# Side-chain recognition along a strand of an LpdD-like protein

Target, an LpdD-like chaperone-like domain-containing protein from Selenomonadales: MLSTKITVGSQPYEITAAVTLCGKDVVVAIGGGQAPHVGAAALALPRMSLKNNGVISATASVLCVTGHKEDVITRDAALRMASKLNTTVLVSVGLHLDNATPEDIKRLQANFERLVDKIETWLIKNRG

Starting minibinder, 63 residues: VDLEEFEPLLDLDDDDYDYNYVYHVDQETDVMYLIVYVYKDGKTTIYIYDANSKKLLDKLTYR

The predicted pose of the binder on its target:
């Protein structure tokens, strides 16, 4: 199995991914802010689009932890990577900032998007 | 998923129980089902919702 660690941003908006290639399948754990944890997990599977011939889409099962709201970003990342890479992707995400303002949330979201871009780049380069 | 959009869990007080939830999502067909697991007093109650109508489909309790 091939693994890497990818970090984006700086405290308190630093987000880190642990990325593992398990054959063609992908496992990603993402944590950041002041207290990384697991708030949600998503297992995404690629499938042929129901609407557009030759296009790869994805479907996902999502597990959500009480009091956490990371399920949307977790499922979106898993679905995006599964469809783009045409492989099974498991993603967990836990991001926390105490007393987060709307601007704090915006900065975390921007760093999360940058992190997903970097994960996809690394995966494309290293899977063959 | 915003649980407040779903039919209220009439027997539950938000402050007095733990829960987690699972659902299935598809890029083209959106969320299909929402399953909420509520843990209180050594019991597990499972609520199953239709994700489109937001209506409760079933309720199961285990000890």
């Amino acid at each position: 199995m091939l693994s890497t660690k990818i970090t984006v941003g700086s405290q308190p908006y630093e987000i880190t991914a642990a990325v593992t290639l398990c054959g063609k399948d992908v496992v990603v754990a993402i944590g950041g802010g002041q207290a990384p944890h697991v708030g949600a997990a998503a297992l995404a599977l690629p499938r042929m689009s129901l609407k557009n011939n030759g296009v790869i889409s994805a479907t996902a099962s999502v597990l959500c932890v009480t009091g956490h709201k990371e399920d949307v970003i977790t499922r979106d990342a898993a679905l995006r990577m599964a469809s783009k890479l045409n492989t099974t992707v498991l993603v967990s995400v836990g991001l926390h900032l105490d007393n987060a303002t709307p601007e704090d949330i915006k900065r975390l979201q921007a760093n999360f998007e940058r992190l997903v871009d970097k994960i996809e780049t690394w995966l494309i380069k290293n899977r063959g | 998923v915003d649980l407040e959009e779903f039919e209220p869990l009439l027997d539950l007080d938000d402050d007095d129980y733990d829960y987690n939830y699972v659902y299935h999502v598809d890029q083209e067909t959106d969320v299909m089902y929402l399953i909420v697991y509520v843990y209180k007093d050594g019991k597990t109650t499972i609520y199953i919702y239709d994700a489109n109508s937001k209506k409760l489909l079933d309720k199961l309790t285990y000890r």

The site centred on the target's S57–V65 strand, flanked by R47, the S49–K51 loop and a helix bearing D71, R75 and L79. The binder's first strand paired with the target strand through backbone hydrogen bonds.

All structures and binding changes came from computation, not measurement. Each mutant was built from and compared with the reference, the best design up to that point.

## 1. E28->F

With E28->F in place, the target was predicted to be engaged less well than by the reference. In the loop after the binder's first strand, E28 had formed a salt bridge with target R47 and hydrogen bonds to target S49 and the L50 backbone. Phenylalanine's ring can make none of these, which may explain why the mutant could not be placed reliably.

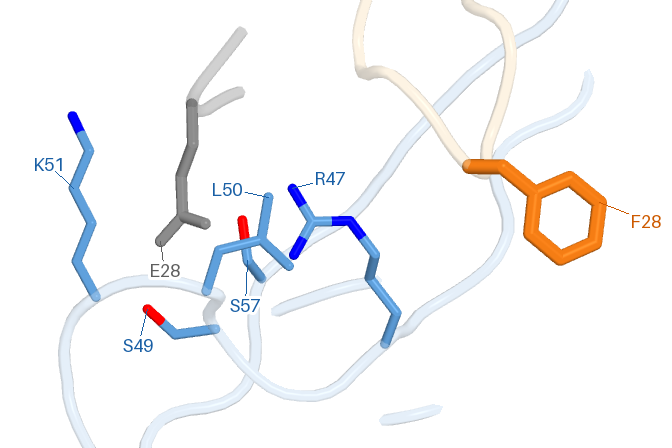
E28->F laid onto the earlier pose near target R47, S49 and L50, with the old side chain gray, the new orange and target residues blue. The close-ups each come from a single predicted structure, whose polar contacts are dashed; the description keeps to bonds found in a majority of the models.

## 2. Y19->E/Y23->L/Q27->R

Against Y19->E/Y23->L/Q27->R, the reference remained the better predicted binder. Y19 had rested on target T66, Y23 had bridged the target's strand and helix, and Q27 had hydrogen-bonded to target S57. No dependable binding geometry emerged, and the loss could not be assigned to any one mutation.

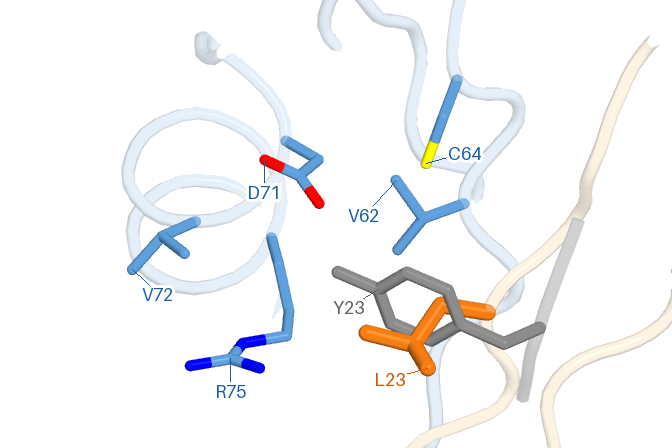
Y23->L beside target V62, C64, D71 and R75.

## 3. E7->K/N20->R/E28->D

E7->K/N20->R/E28->D gave stronger predicted binding and became the reference. The shorter D28 kept the salt bridge to target R47 and added hydrogen bonds to target S57 and, through its backbone, K51. Helical K7 made no lasting contact, and strand residue R20 only grazed target T66. A closer fit of aspartate to the loop was plausible, though no mutation was isolated.

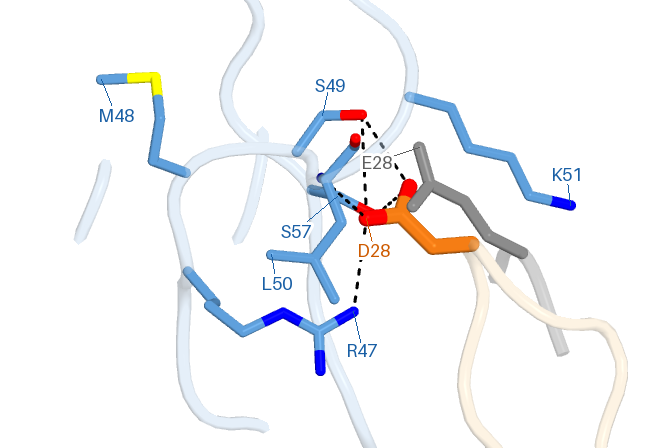
E28->D among target R47, S49, L50, K51 and S57.

## 4. V1->I/Y23->L/Q27->K

V1->I/Y23->L/Q27->K appeared to impair modelled binding. I1 added packing on target D71, while K27 traded its hydrogen bond to target S57 for one to S83. L23 still touched target V62 but lost tyrosine's contacts with C64, D71 and R75. Leucine's shorter reach and lack of a hydroxyl were likely contributors.

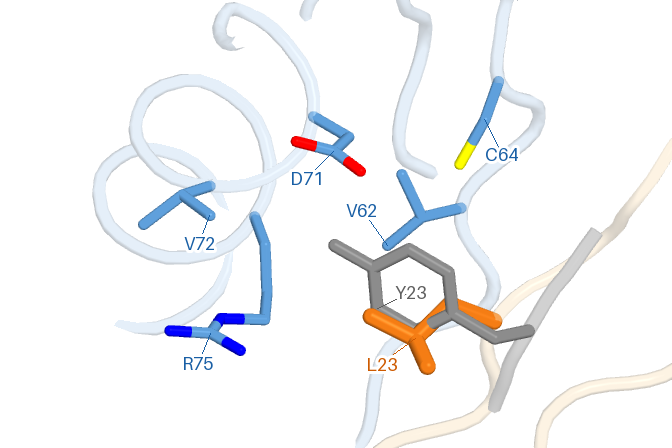
Y23->L with target V62, C64, D71 and R75.

## 5. V25->M

With V25->M, predicted engagement of the target was poorer. Methionine preserved the strand's backbone bond to target A60 and the contact with R75, but no longer packed on A60. Compact, β-branched valine probably fitted this spot better than a long, flexible chain.

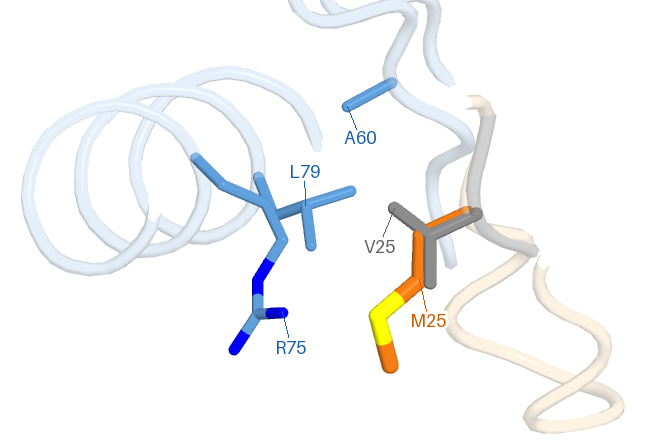
V25->M near target A60, R75 and L79.

## 6. V1->F

V1->F was predicted to outperform the reference and replaced it. Both N-terminal residues hydrogen-bonded to target D71 through their backbone, and the ring added no steady packing. Farther away, D28 gained contact with the target's K51 backbone but lost its salt bridge to R47. These shifts did not readily explain the gain.

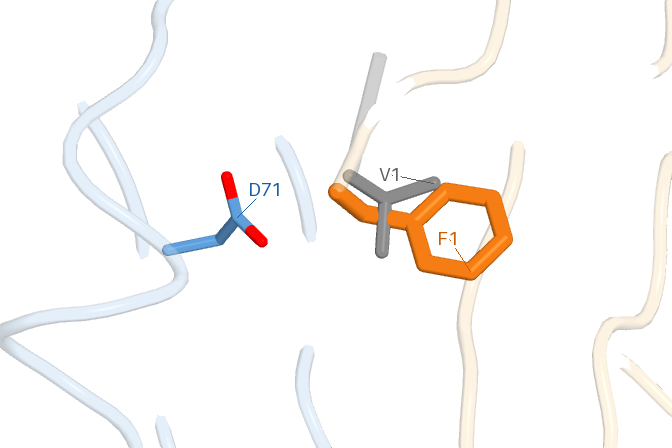
V1->F beside target D71.

## 7. Y21->T

Y21->T was weaker than the reference in the prediction. Threonine still packed on target C64 and added a backbone bond to it, while the binder's N-terminus gained contacts and H24 lost its packing on target A60. The larger aromatic surface may have mattered more than the extra bonds.

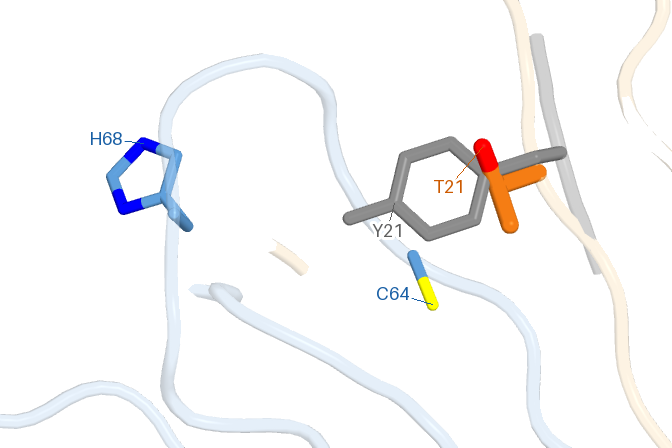
Y21->T near target C64 and H68.

## 8. L3->I

L3->I appeared to improve computed binding and was carried forward. Neither side chain, in the binder's first helix, made sustained contact with the target, so the interface offered no explanation.

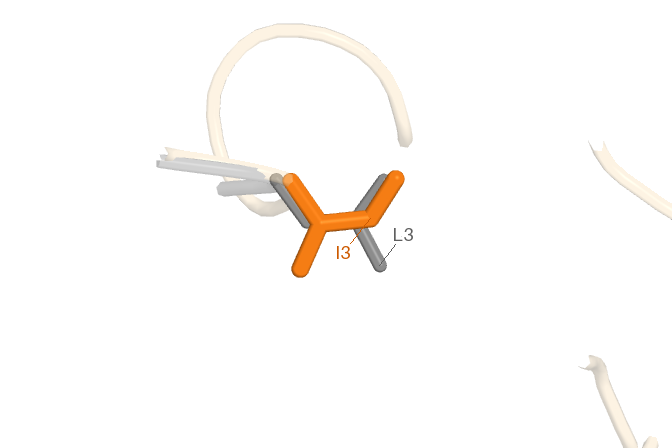
L3->I, with no target residue near enough to draw.

## 9. Y23->A

With Y23->A in place, the target was predicted to be engaged far less well. Alanine retained the backbone bond and packing with target V62, but lost the packing on C64, D71 and R75 and the hydrogen bond to D71. This single mutation indicated that strand pairing could not make up for tyrosine's reach to the helix.

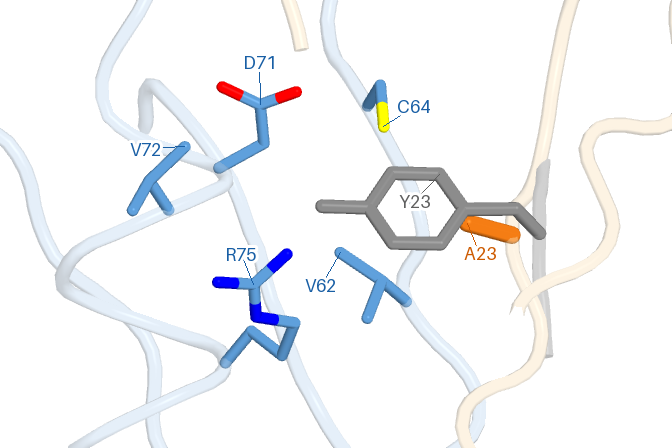
Y23->A facing target V62, C64, D71 and R75.

## 10. V22->I/D28->E/I48->S

Against V22->I/D28->E/I48->S, the reference was by far the better predicted binder. I22 kept valine's packing on target L63. E28 regained the salt bridge to target R47 but lost hydrogen bonds to K51 and S57, and the binder's D2 came close to like-charged target D71. I48->S, away from the interface in the third strand, might also have weakened the fold.

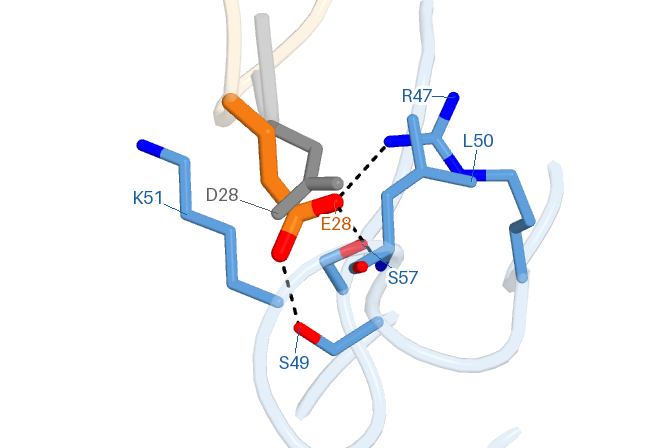
D28->E among target R47, S49, L50, K51 and S57.

## 11. V22->I

V22->I alone was about equivalent in predicted binding, and the reference stood. Both β-branched side chains packed on target L63. This tolerance pointed to D28->E, I48->S or both as the source of the preceding loss.

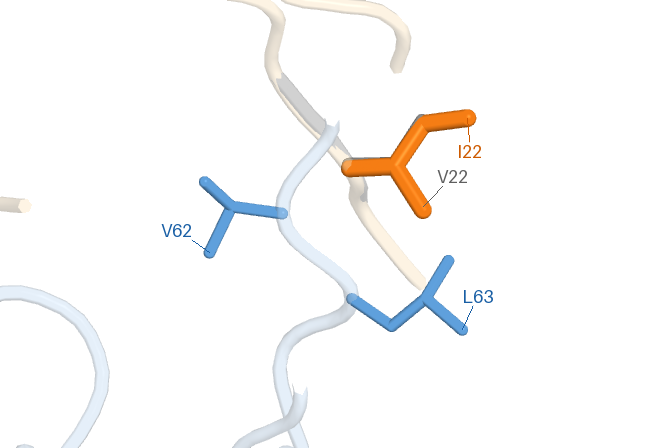
V22->I beside target V62 and L63.

## 12. F1->M/V22->I/R63->N

F1->M/V22->I/R63->N appeared to improve modelled binding and became the reference. M1 kept the backbone bond to target D71, I22 still lay on target L63, and the binder's C-terminal N63 made no stable contact. Since V22->I had been neutral alone, the terminal mutations were the likelier cause, but no new contact accounted for the gain.

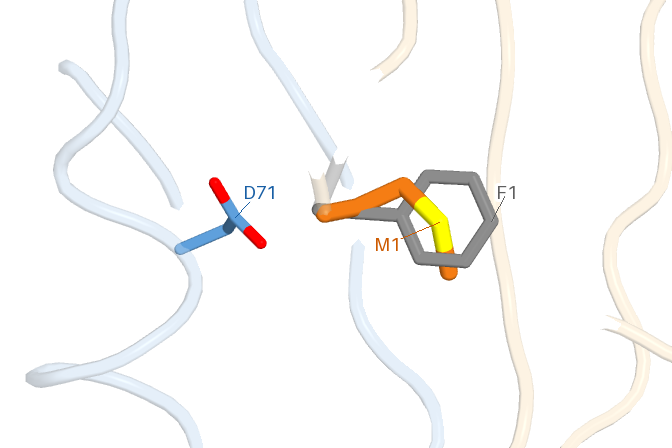
F1->M beside target D71.

## 13. M1->F/I22->V/H24->K

With M1->F/I22->V/H24->K, predicted engagement was far poorer. Positions 1 and 22 kept their contacts, and both had returned to previously tolerated residues. H24 had packed on target A60 and hydrogen-bonded to its backbone and to S61, whereas K24 only brushed the target strand. Loss of the compact polar ring was therefore the leading suspect.

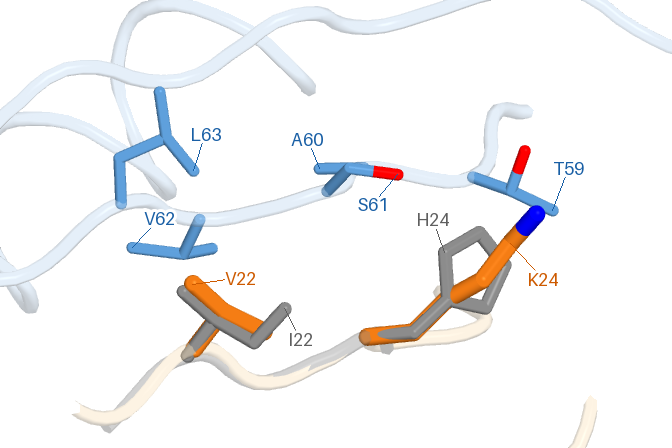
H24->K and I22->V along target T59 to L63.

## 14. M1->F/R20->Q/H24->N

Against M1->F/R20->Q/H24->N, the reference remained the better predicted binder. F1 kept the backbone bond to target D71, and Q20, like arginine, scarcely met the target. N24 lost histidine's hydrogen bonds and packing at target A60 and S61. Polarity alone seemed insufficient there, although the other mutations may have contributed.

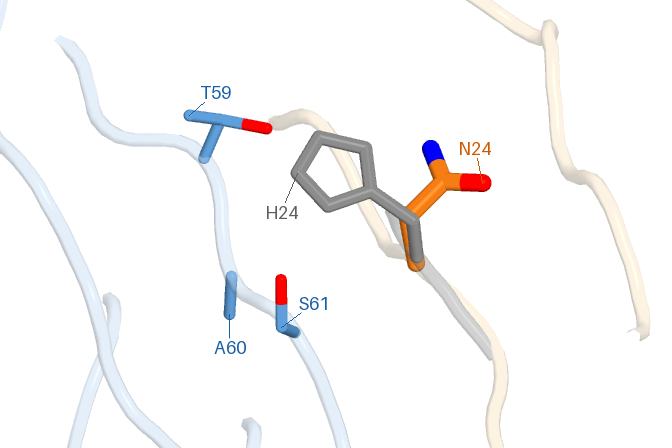
H24->N near target T59, A60 and S61.

## 15. R20->A

R20->A was far weaker in predicted binding. Both residues only skimmed target T66, but neighbouring Y19 lost its backbone hydrogen bond to that threonine. Arginine may have steadied this end of the binder's strand, although its own contacts did not explain so large a loss.

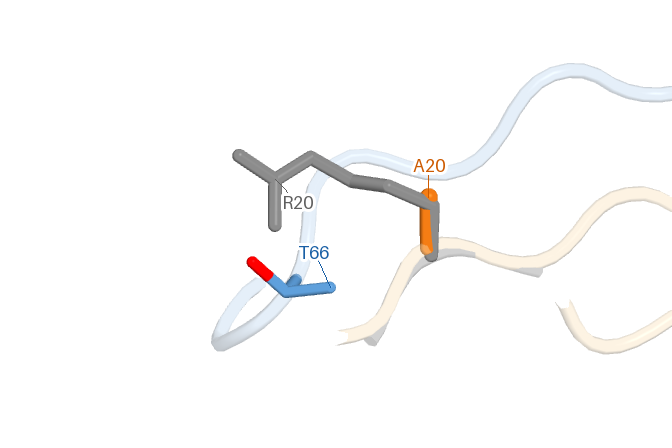
R20->A near target T66.

## 16. M1->F/Y33->W/V36->I

M1->F/Y33->W/V36->I appeared to have little effect on computed binding and was not retained. F1 lost the backbone bond to target D71 and lay loosely against the target helix. W33 and I36, conservative replacements in the binder's second strand, made no persistent target contact. The N-terminal bond seemed dispensable in this combination.

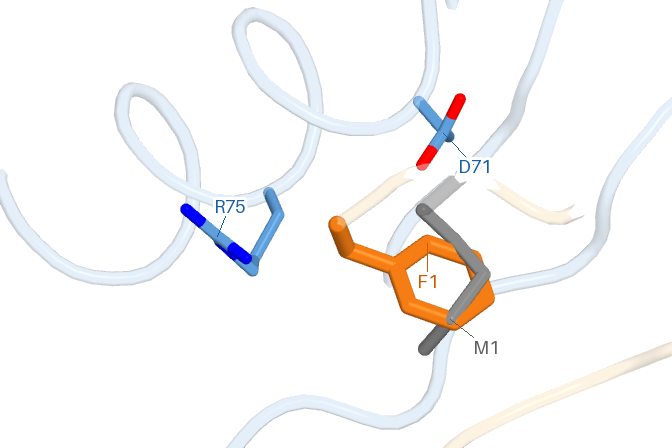
M1->F near target D71 and R75.

## 17. Y23->E

With Y23->E in place, the target was predicted to be engaged less well. Glutamate formed a salt bridge with target R75, but lost the packing on it and the hydrogen bond to D71, whose negative charge now lay close by. Repulsion and the missing ring probably outweighed the new ion pair.

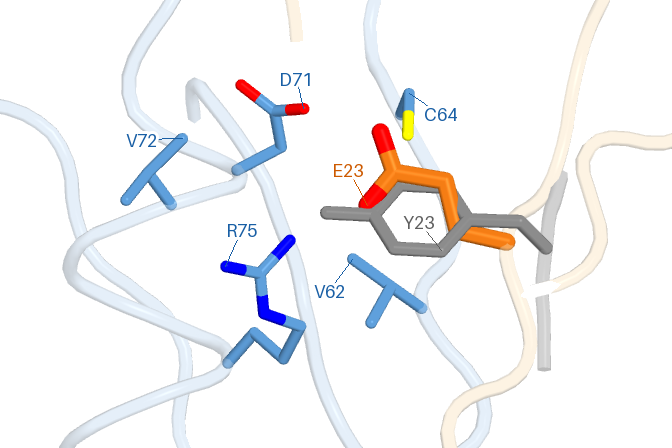
Y23->E with target V62, C64, D71 and R75.

## 18. Y21->D/I22->E/D28->S

Against Y21->D/I22->E/D28->S, the reference was by far the better predicted binder. The mutations put carboxylates where Y21 and I22 had packed on target C64 and L63, and removed the one that had engaged the target's S49–K51 loop. The mutant could not be positioned with confidence. Charge against nonpolar surface was a plausible cause, though not isolated.

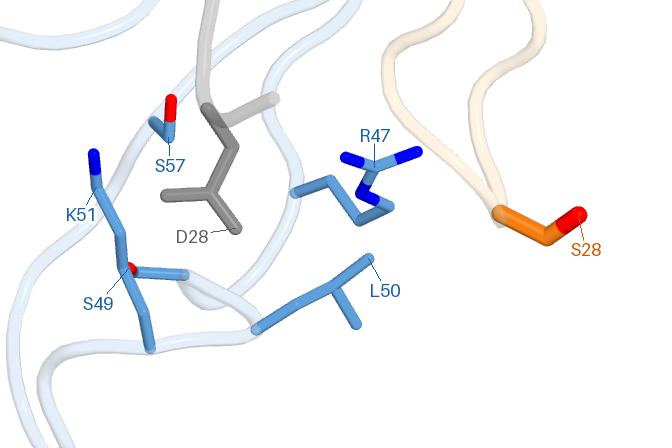
D28->S laid onto the earlier pose near target R47, S49, L50, K51 and S57.

## The resulting design

The best design was mutant 12, which carried V1->M/L3->I/E7->K/N20->R/V22->I/E28->D/R63->N. It had a confidently modelled interface and was predicted to bind far better than the starting design.

Final sequence: MDIEEFKPLLDLDDDDYDYRYIYHVDQDTDVMYLIVYVYKDGKTTIYIYDANSKKLLDKLTYN

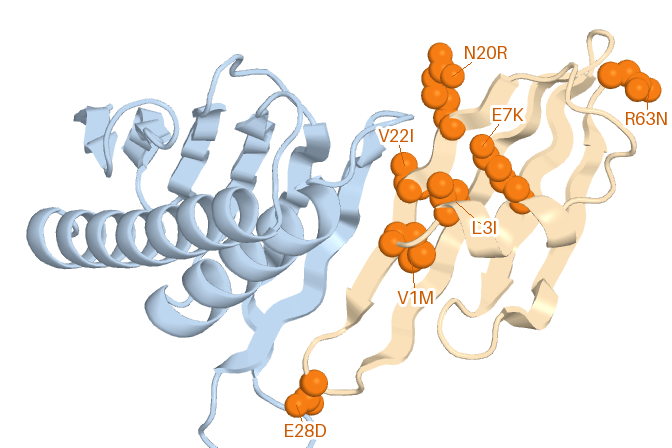
The final complex, with the target pale blue, the binder pale orange and side chains that differ from the start as orange spheres.

## What the target wants

The predictions favored a binder whose residues 19–28 carried the interface, with backbone pairing to target A58, A60 and V62. Tyrosine suited position 23, where it reached from the target strand to D71 and R75. Position 21 favored tyrosine over threonine against target C64, position 22 accepted valine or isoleucine against L63, and position 25 preferred valine to methionine against A60. Arginine at 20 mattered despite minimal contact.

Combined mutations suggested, less firmly, histidine at 24 for target A60 and S61, glutamine at 27 for S57, and aspartate at 28 for the S49–K51 loop. Y19 on target T66 and D26 on R47 completed this stretch, but were never changed alone.

The predictions argued against a small or acidic residue at 23, alanine at 20, phenylalanine at 28 and, tentatively, acids at 21 and 22. A new salt bridge or hydrogen bond was no assurance of better predicted binding when existing contacts were given up for it.